# Reshaping a nanobody against Haemonchus galectin

The target was a galectin from *Haemonchus*, with the sequence: MFGGATSSSVEAFNVTTPNEVIVPDFNNGRRLRVVVVPLTTGDRFEINLRTHSETAMHFNPRFDEDTVVFNSTSGGDWQNEERVQMPFHRERVYTIEFVGQYGKIQTLINGVIFHDFNERLPSHEIRAIAMDGAVHIHSVIYV

The starting nanobody, numbered sequentially along its chain, was: EVQLVESGGGLVQAGGSLRLSCVASGITIGDVNMAWYRQPPGNERDWVATIYKKKTYYADSVKGRFTVSRDNAKNTLYLQMNSLEPEDTATYYCWDTKNKIWGQGTLVTVSS

A model of the two together, with the target as the first chain:
């Protein structure tokens, strides 16, 4: 795996899963960009925007349910699910971006707004992006 | 314009049954991953059930008691609720997961 910080923050390539990449600051207007290829097998993958002790936003595409589930934790317990219809096909490349904006975390897929997740935890406390499941992580860039 | 209109809510005694309906316009309901949510008094909306094509999925709290279905000819989504408990008291919403449209909600009150 090759990765390195730029003047804009973080770059990591060909990230094995499960893995976690440190994000130094999650500020309004900046983009956490993940380029992914969902695998041919496996039911689900997840990308979790983490604070020290909680998941601020869980992003969980589920092929077995044809749904993306968004959630968060409080005291380690999962909260209410927000469900949006699956946009992904297996073996296709997608650029997923997470943007902190004015009390919400916006998710874009290939540059198009997919879902606005109202903050449940302060998004500026996000310090890492955790990735796991049936997905190839081509790159993680904080721009 | 997509519109979803729920109906069938009301007051029911514990152990009773109720069927909710959600009539859709502006979409073909059979082409969409549709869901039911509920919002208990003073709480957030909570996922209840989902239907897409021939597959259905349920929250653990309702599995075995609730059944989601649809009638494509009437463009209507249903939630059959059996063995109702006071904890099922909530405003129930249908949700179009593709177009991201909520219905107006229908209130279900389960008395002990």
């Amino acid at each position: 795996m090759f990765g390195g910080a730029t003047s804009s923050s973080v770059e990591a390539f060909n990230v094995t899963t499960p893995n976690e990449v440190i994000v130094p600051d999650f500020n309004n207007g900046r983009r956490l960009r993940v380029v992914v290829v969902p695998l041919t097998t496996g039911d689900r993958f997840e990308i979790n925007l983490r604070t020290h002790s909680e998941t601020a936003m869980h992003f969980n595409p589920r092929f077995d349910e044809d749904t993306v589930v968004f959630n968060s934790t409080s005291g380690g317990d999962w909260q209410n699910e927000e469900r949006v219809q699956m946009p992904f096909h297996r073996e296709r490349v997608y650029t997923i971006e997470f943007v902190g904006q004015y009390g919400k975390i916006q998710t874009l897929i290939n540059g198009v707004i997919f879902h606005d997740f109202n903050e449940r935890l302060p998004s500026h406390e996000i310090r890492a992006i955790a990735m796991d499941g049936a997905v190839h992580i081509h790159s993680v860039i904080y721009v | 314009e997509v519109q979803l209109v729920e109906s069938g809510g009301g007051l029911v005694q514990a152990g009773g049954s109720l069927r909710l309906s959600c009539v859709a316009s502006g979409i073909t309901i059979g082409d969409v991953n549709m869901a039911w949510y509920r919002q208990p008094p003073g709480n957030e909306r909570d996922w209840v059930a989902t239907i897409y094509k021939k597959k259905t999925y349920y929250a653990d709290s309702v599995k075995g008691r609730f059944t989601v279905s649809r009638d494509n000819a009437k463009n209507t989504l249903y939630l059959q609720m059996n063995s109702l408990e006071p904890e099922d008291t909530a405003t129930y919403y249908c949700w179009d997961t593709k177009n991201k449209i909520w219905g107006q909600g229908t209130l279900v009150t389960v008395s002990s």

All structures and binding effects described here were computed, and none was tested by experiment.

## Round 1

Mutating the binder's valine 32 to glutamine, tyrosine 57 to asparagine and tryptophan 95 to glutamate was predicted to diminish binding. No reliable complex emerged. Tyr57 in CDR2 and Trp95 in CDR3 had hydrogen-bonded to the target backbone at Asp64 and Arg83, respectively, so their loss plausibly mattered more than that of peripheral Val32 in CDR1.

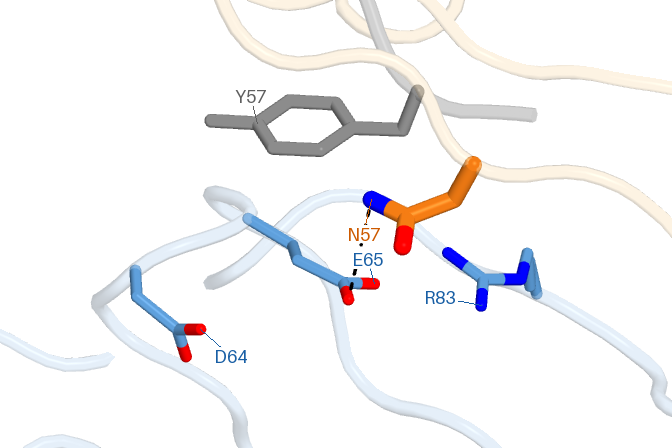
Tyrosine 57 (old, gray) to asparagine (new, orange), with target Asp64, Glu65 and Arg83 (blue). Only one of the repeated predictions is pictured each time, with dashes for its possible hydrogen bonds; some don't hold up in repeat predictions, and the text doesn't count them.

## Round 2

Tyrosine 52 to threonine, paired with lysine 100 to arginine, greatly diminished predicted binding. Tyr52 in CDR2 had rested against target Asp66, while Lys100 in CDR3 had touched target Val84 and hydrogen-bonded to the Phe114 backbone. Although arginine preserved the charge, the variant could not be placed with confidence.

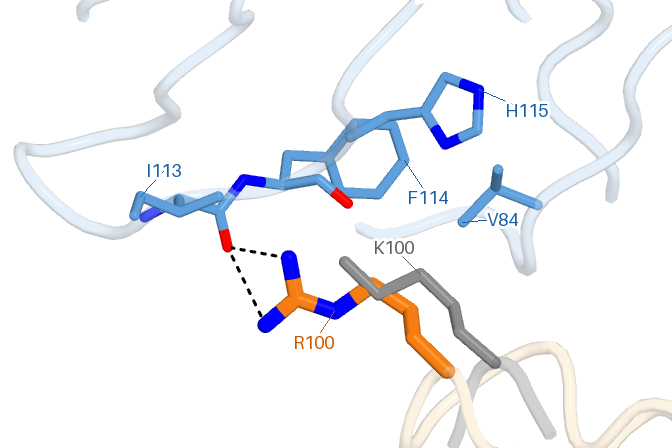
Lysine 100 to arginine, beside target Val84 and Phe114.

## Round 3

With tyrosine 52 to threonine and lysine 98 to glutamine, predicted binding again diminished sharply. Lys98 in CDR3 had lain against target Gln85. The new contacts were uncertain, but the mutation shared with round 2 suggested that this baseline relied on its Tyr52 ring.

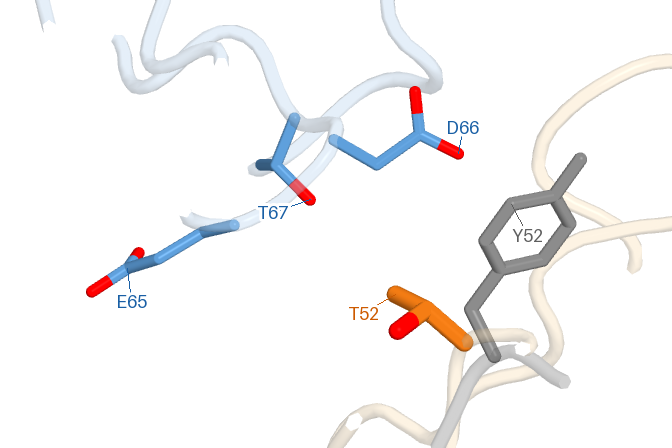
Tyrosine 52 to threonine, near target Glu65, Asp66 and Thr67.

## Round 4

Valine 32 to serine and lysine 100 to methionine were predicted to diminish binding severely. Methionine lacks lysine's hydrogen-bonding amine, a possible liability beside the backbone of target Phe114, although there was no dependable structure to confirm this.

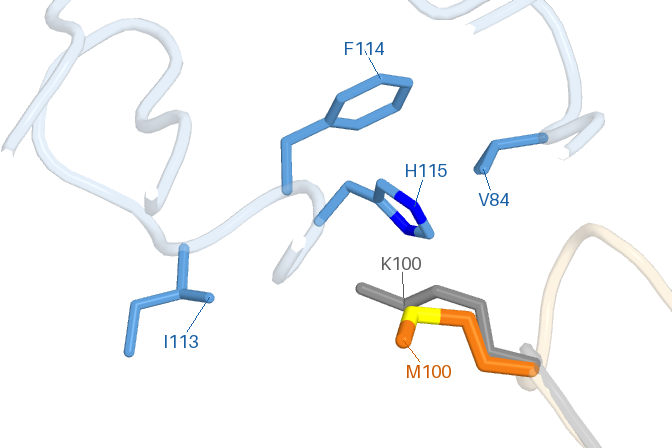
Lysine 100 to methionine, overlaid on the baseline pose near target Val84 and Phe114.

## Round 5

Changing asparagine 33 to lysine and tyrosine 52 to glutamate strongly diminished modeled binding and left the pose unresolved. Asn33 in CDR1 had hydrogen-bonded to target Asp66, Thr67 and Gln85. Lysine may have been too long for that network, and glutamate may have been repelled by Asp66. The starting design remained the baseline.

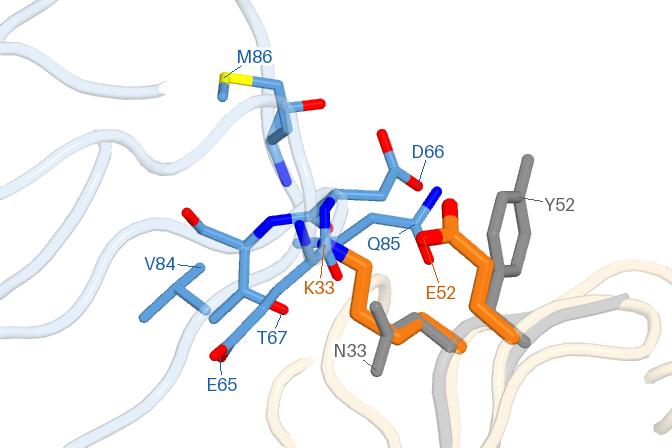
Asparagine 33 to lysine and tyrosine 52 to glutamate, overlaid on the baseline pose near target Asp66, Thr67 and Gln85.

## Round 6

Tyrosine 57 to lysine and lysine 98 to leucine were predicted to boost binding, and both entered the baseline. Lys57 traded the hydrogen bond to target Asp64 for a salt bridge with Glu65, which may have outweighed its proximity to the target's positive Arg44. Leu98 kept the contact with target Gln85. Meanwhile, binder Asn33 switched a hydrogen bond from target Thr67 to Asp66, and binder Tyr52 lost its packing against Asp66.

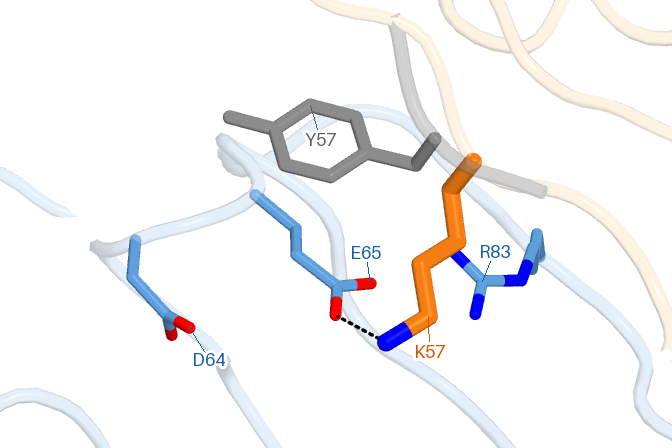
Tyrosine 57 to lysine, near target Asp64, Glu65 and Arg83.

## Round 7

Together, tyrosine 52 to threonine, lysine 57 to phenylalanine and threonine 97 to glutamate greatly boosted predicted binding. All three were carried forward.

Glu97 in CDR3 kept the main-chain pairing with target Gln85 and gave up other hydrogen bonds to that residue, but it now bonded to target Thr67 and lay along Arg83. Phe57 rested on target Glu65 without a salt bridge, and Thr52 only grazed the surface. Glutamate's longer reach may have made the Tyr52 ring dispensable, though no mutation was tested alone.

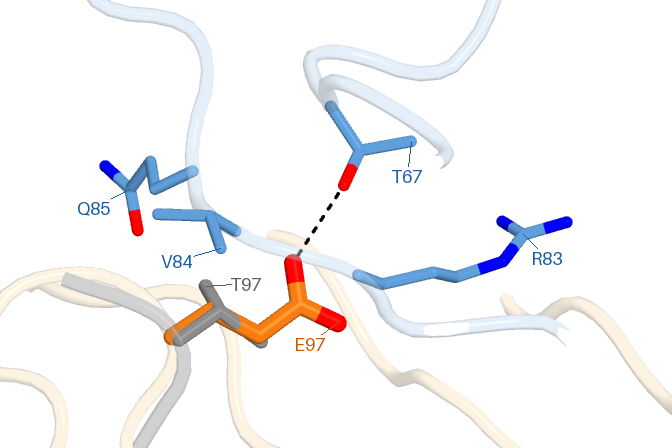
Threonine 97 to glutamate, with target Thr67, Arg83, Val84 and Gln85.

## Round 8

Asparagine 33 to histidine, phenylalanine 57 to tyrosine and lysine 100 to tryptophan were expected to diminish binding markedly. Trp100 covered target Val84, Ile113 and Phe114 but lacked lysine's hydrogen bonds to the backbone there. Tyr57 still met target Glu65. His33 pressed against target Asp66, and binder Glu97 lost its bond to target Thr67. Added packing apparently could not replace these polar contacts.

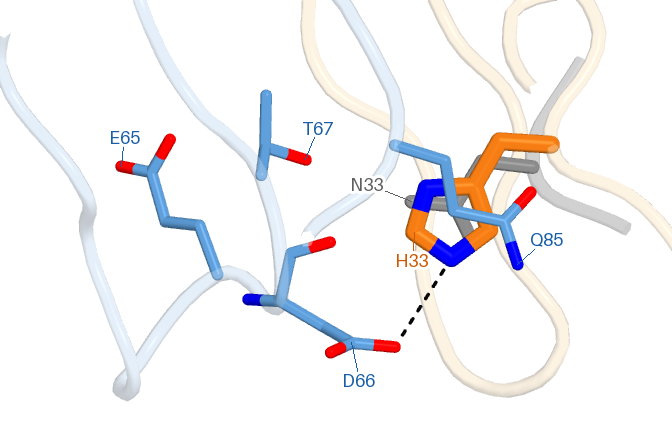
Asparagine 33 to histidine, beside target Asp66, Thr67 and Gln85.

## Round 9

After asparagine 33 to arginine, threonine 50 to phenylalanine and lysine 100 to isoleucine, computed binding was greatly diminished, with no trustworthy pose. Thr50 in CDR2 had only brushed target Arg83. Bulk at binder positions 33 and 50 may have crowded the interface, and isoleucine offered no side-chain donor for the target backbone.

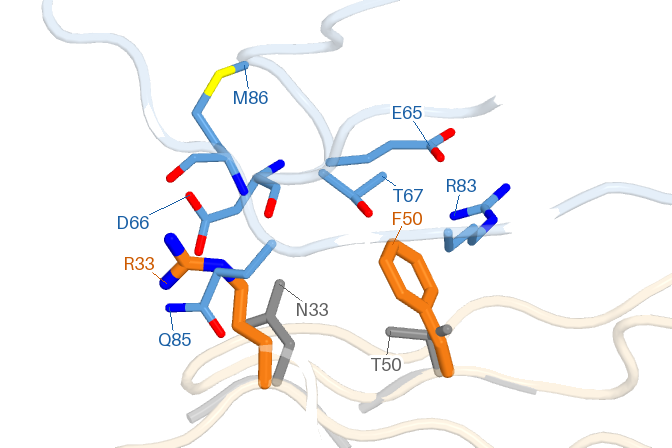
Asparagine 33 to arginine and threonine 50 to phenylalanine, overlaid on the baseline pose near target Asp66, Arg83 and Gln85.

## Round 10

Aspartate 31 to serine and valine 32 to isoleucine left predicted binding essentially unchanged, and neither was retained. Both CDR1 positions merely skimmed target Gln85 before and after, which probably explained their tolerance.

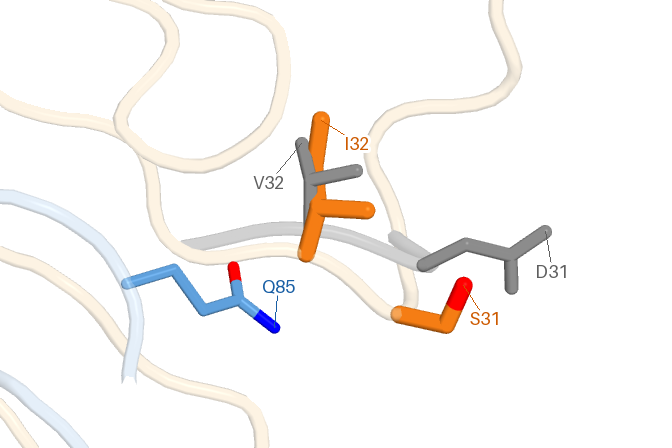
Aspartate 31 to serine and valine 32 to isoleucine, near target Gln85.

## Round 11

Phenylalanine 57 to asparagine with glutamate 97 to tyrosine was predicted to diminish binding steeply. The bound arrangement was uncertain. Asparagine offered less surface to target Glu65, and a rigid tyrosine ring may have been unable to reproduce glutamate's bond to target Thr67.

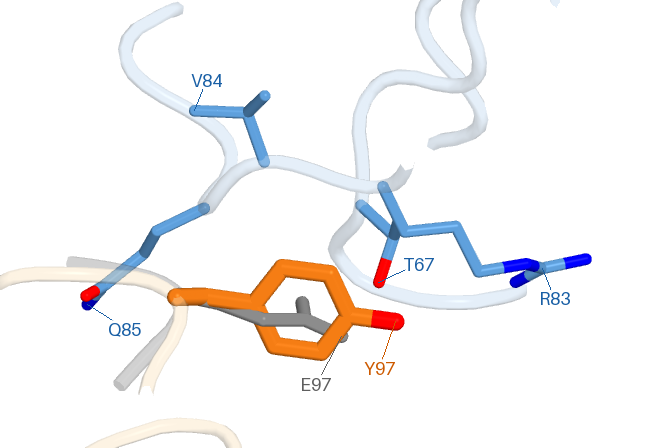
Glutamate 97 to tyrosine, among target Thr67, Arg83, Val84 and Gln85.

## Round 12

Combining asparagine 33 to histidine with leucine 98 to tyrosine greatly diminished modeled binding. Tyr98 preserved the contact with target Gln85, and His33 added contacts with target Asp66. As in round 8, however, binder Glu97 lost its bond to target Thr67, suggesting that histidine gained its contacts at a neighbor's expense.

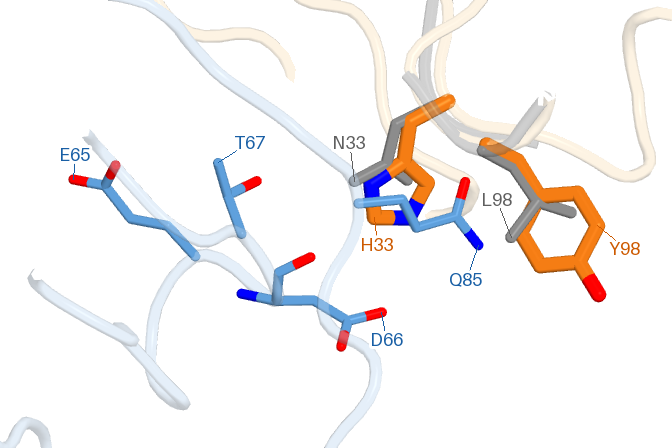
Asparagine 33 to histidine and leucine 98 to tyrosine, with target Asp66, Thr67 and Gln85.

## Round 13

With threonine 52 to arginine and glutamate 97 to threonine, expected binding diminished sharply, and no convincing complex formed. Threonine at position 97 had not bonded to target Thr67 in earlier designs. Arginine's positive charge, seemingly suited to the target's acidic Glu65 and Asp66, did not rescue the pair.

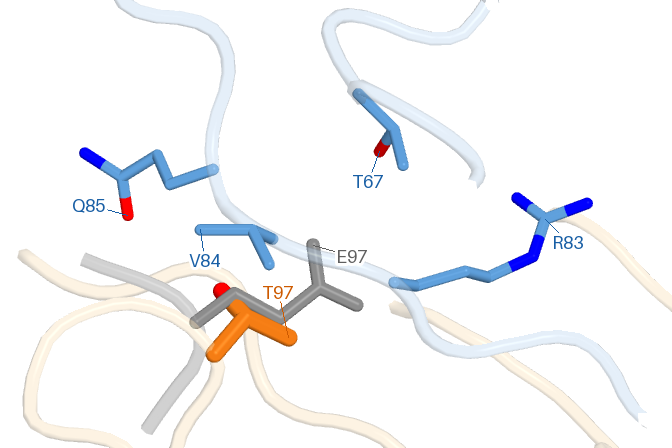
Glutamate 97 to threonine, near target Thr67, Arg83, Val84 and Gln85.

## Round 14

Phenylalanine 57 to lysine and lysine 100 to tyrosine were predicted to diminish binding substantially. The salt bridge to target Glu65 returned, and binder Lys55 gained a bond to the target's Asp64 backbone. Tyr100 kept the bond to the backbone of target Phe114 but lost that to Ile113. Because Lys57 had been accepted earlier, suspicion fell on Tyr100, though the contacts hardly explained so large an effect.

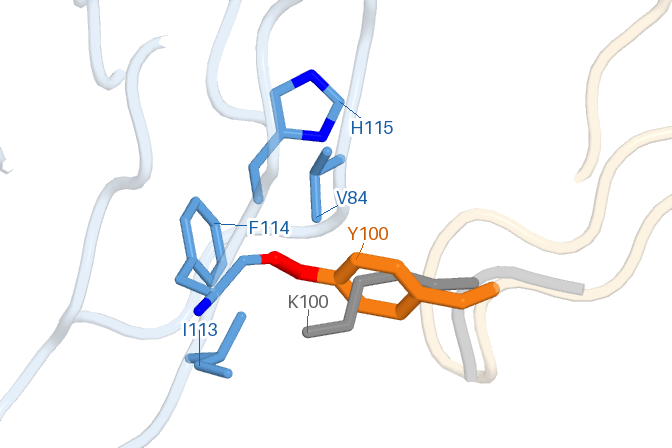
Lysine 100 to tyrosine, beside target Val84, Ile113 and Phe114.

## Round 15

Mutating aspartate 31 to asparagine, threonine 52 to tyrosine and glutamate 97 to threonine strongly diminished predicted binding. Asn31 stayed peripheral, Tyr52 settled against target Asp66, and binder Asn33 and Tyr37 gained hydrogen bonds. Yet position 97 no longer bonded to target Thr67, and binder Lys100 lost its packing against target Phe114. The result again pointed to Glu97 as valuable.

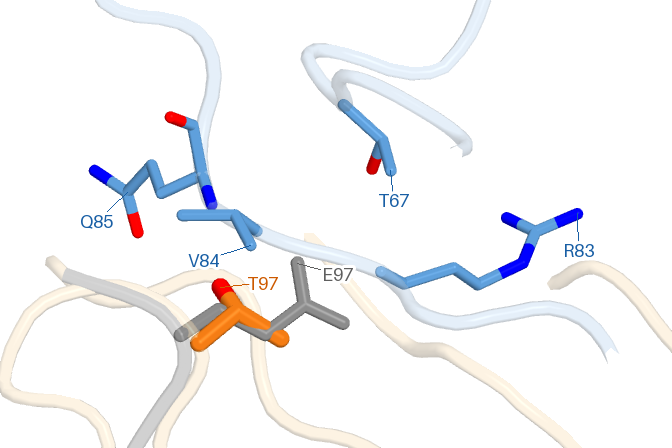
Glutamate 97 to threonine, with target Thr67, Arg83, Val84 and Gln85.

## Round 16

Lysine 55 to glycine and leucine 98 to tyrosine boosted predicted binding, giving a new baseline. Tyr98 lay against target Gln85, as leucine had. Position 55 made no persistent target contact in either form, but its CDR2 neighbors engaged: Thr52 bonded to the backbone of target Glu65, while Lys53 and Lys54 met target Asp66 and Asp64, respectively. Glycine's flexibility may have let the loop settle closer. Binder Lys100 again lost its packing against target Phe114, so that contact appeared dispensable.

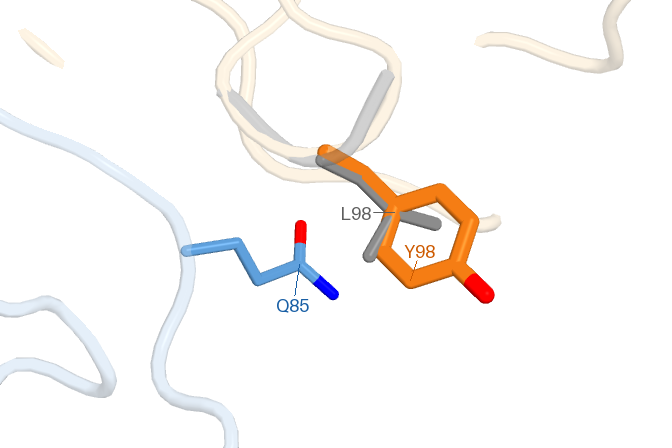
Leucine 98 to tyrosine, beside target Gln85.

## Round 17

Valine 32 to threonine and lysine 54 to tyrosine were predicted to diminish binding greatly, and the baseline stood. Thr32 remained marginal. Lys54 had lain against target Asp64 and Glu65, whereas Tyr54 contacted Glu65 and Asp66. Removing a positive charge beside this acidic loop was the likelier cause.

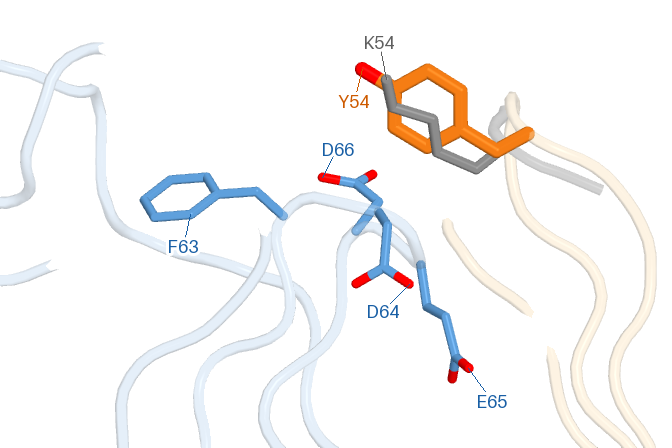
Lysine 54 to tyrosine, near target Asp64, Glu65 and Asp66.

## The final design and the target's preferences

The round 16 design was the best overall, with a confidently modeled interface and far better predicted binding than the start. Its sequence was: EVQLVESGGGLVQAGGSLRLSCVASGITIGDVNMAWYRQPPGNERDWVATITKKGTFYADSVKGRFTVSRDNAKNTLYLQMNSLEPEDTATYYCWDEYNKIWGQGTLVTVSS

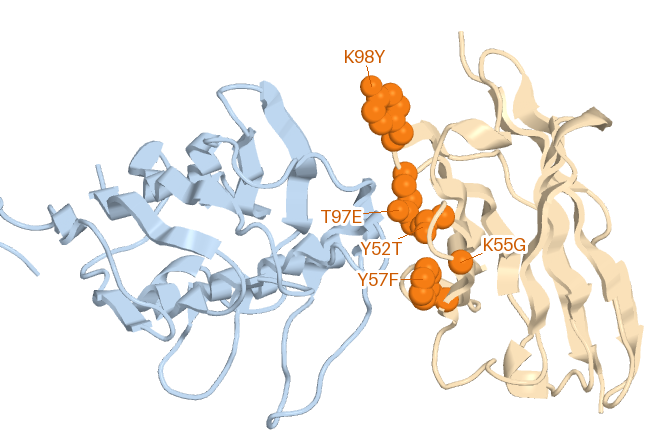
The final complex, with the target pale blue, the binder pale orange and side chains that differ from the start as orange spheres.

The predictions favored a binder that spanned the target's Arg83 to Gln85 strand and the region from Asp64 to Thr67. At the center, they preferred glutamate at binder position 97, long enough to reach target Thr67, alongside a compact asparagine at 33. Lysine was favored at 100, where it bonded to the backbone of target Phe114. Binder Tyr37, Trp47 and Trp95 provided further contacts around target Arg83, although none was varied alone.

Facing the target's acidic loop, the favored CDR2 combined threonine at 52, lysines at 53 and 54, glycine at 55 and phenylalanine at 57. Leucine or tyrosine at binder position 98 supplied packing against target Gln85.

The predictions disfavored designs with larger residues at 33, asparagine at 57, replacements for Glu97 or Lys100, tyrosine in place of Lys54, or loss of Tyr52 without Glu97 present. Since every round combined mutations, each preference was an inference that could depend on the neighboring side chains.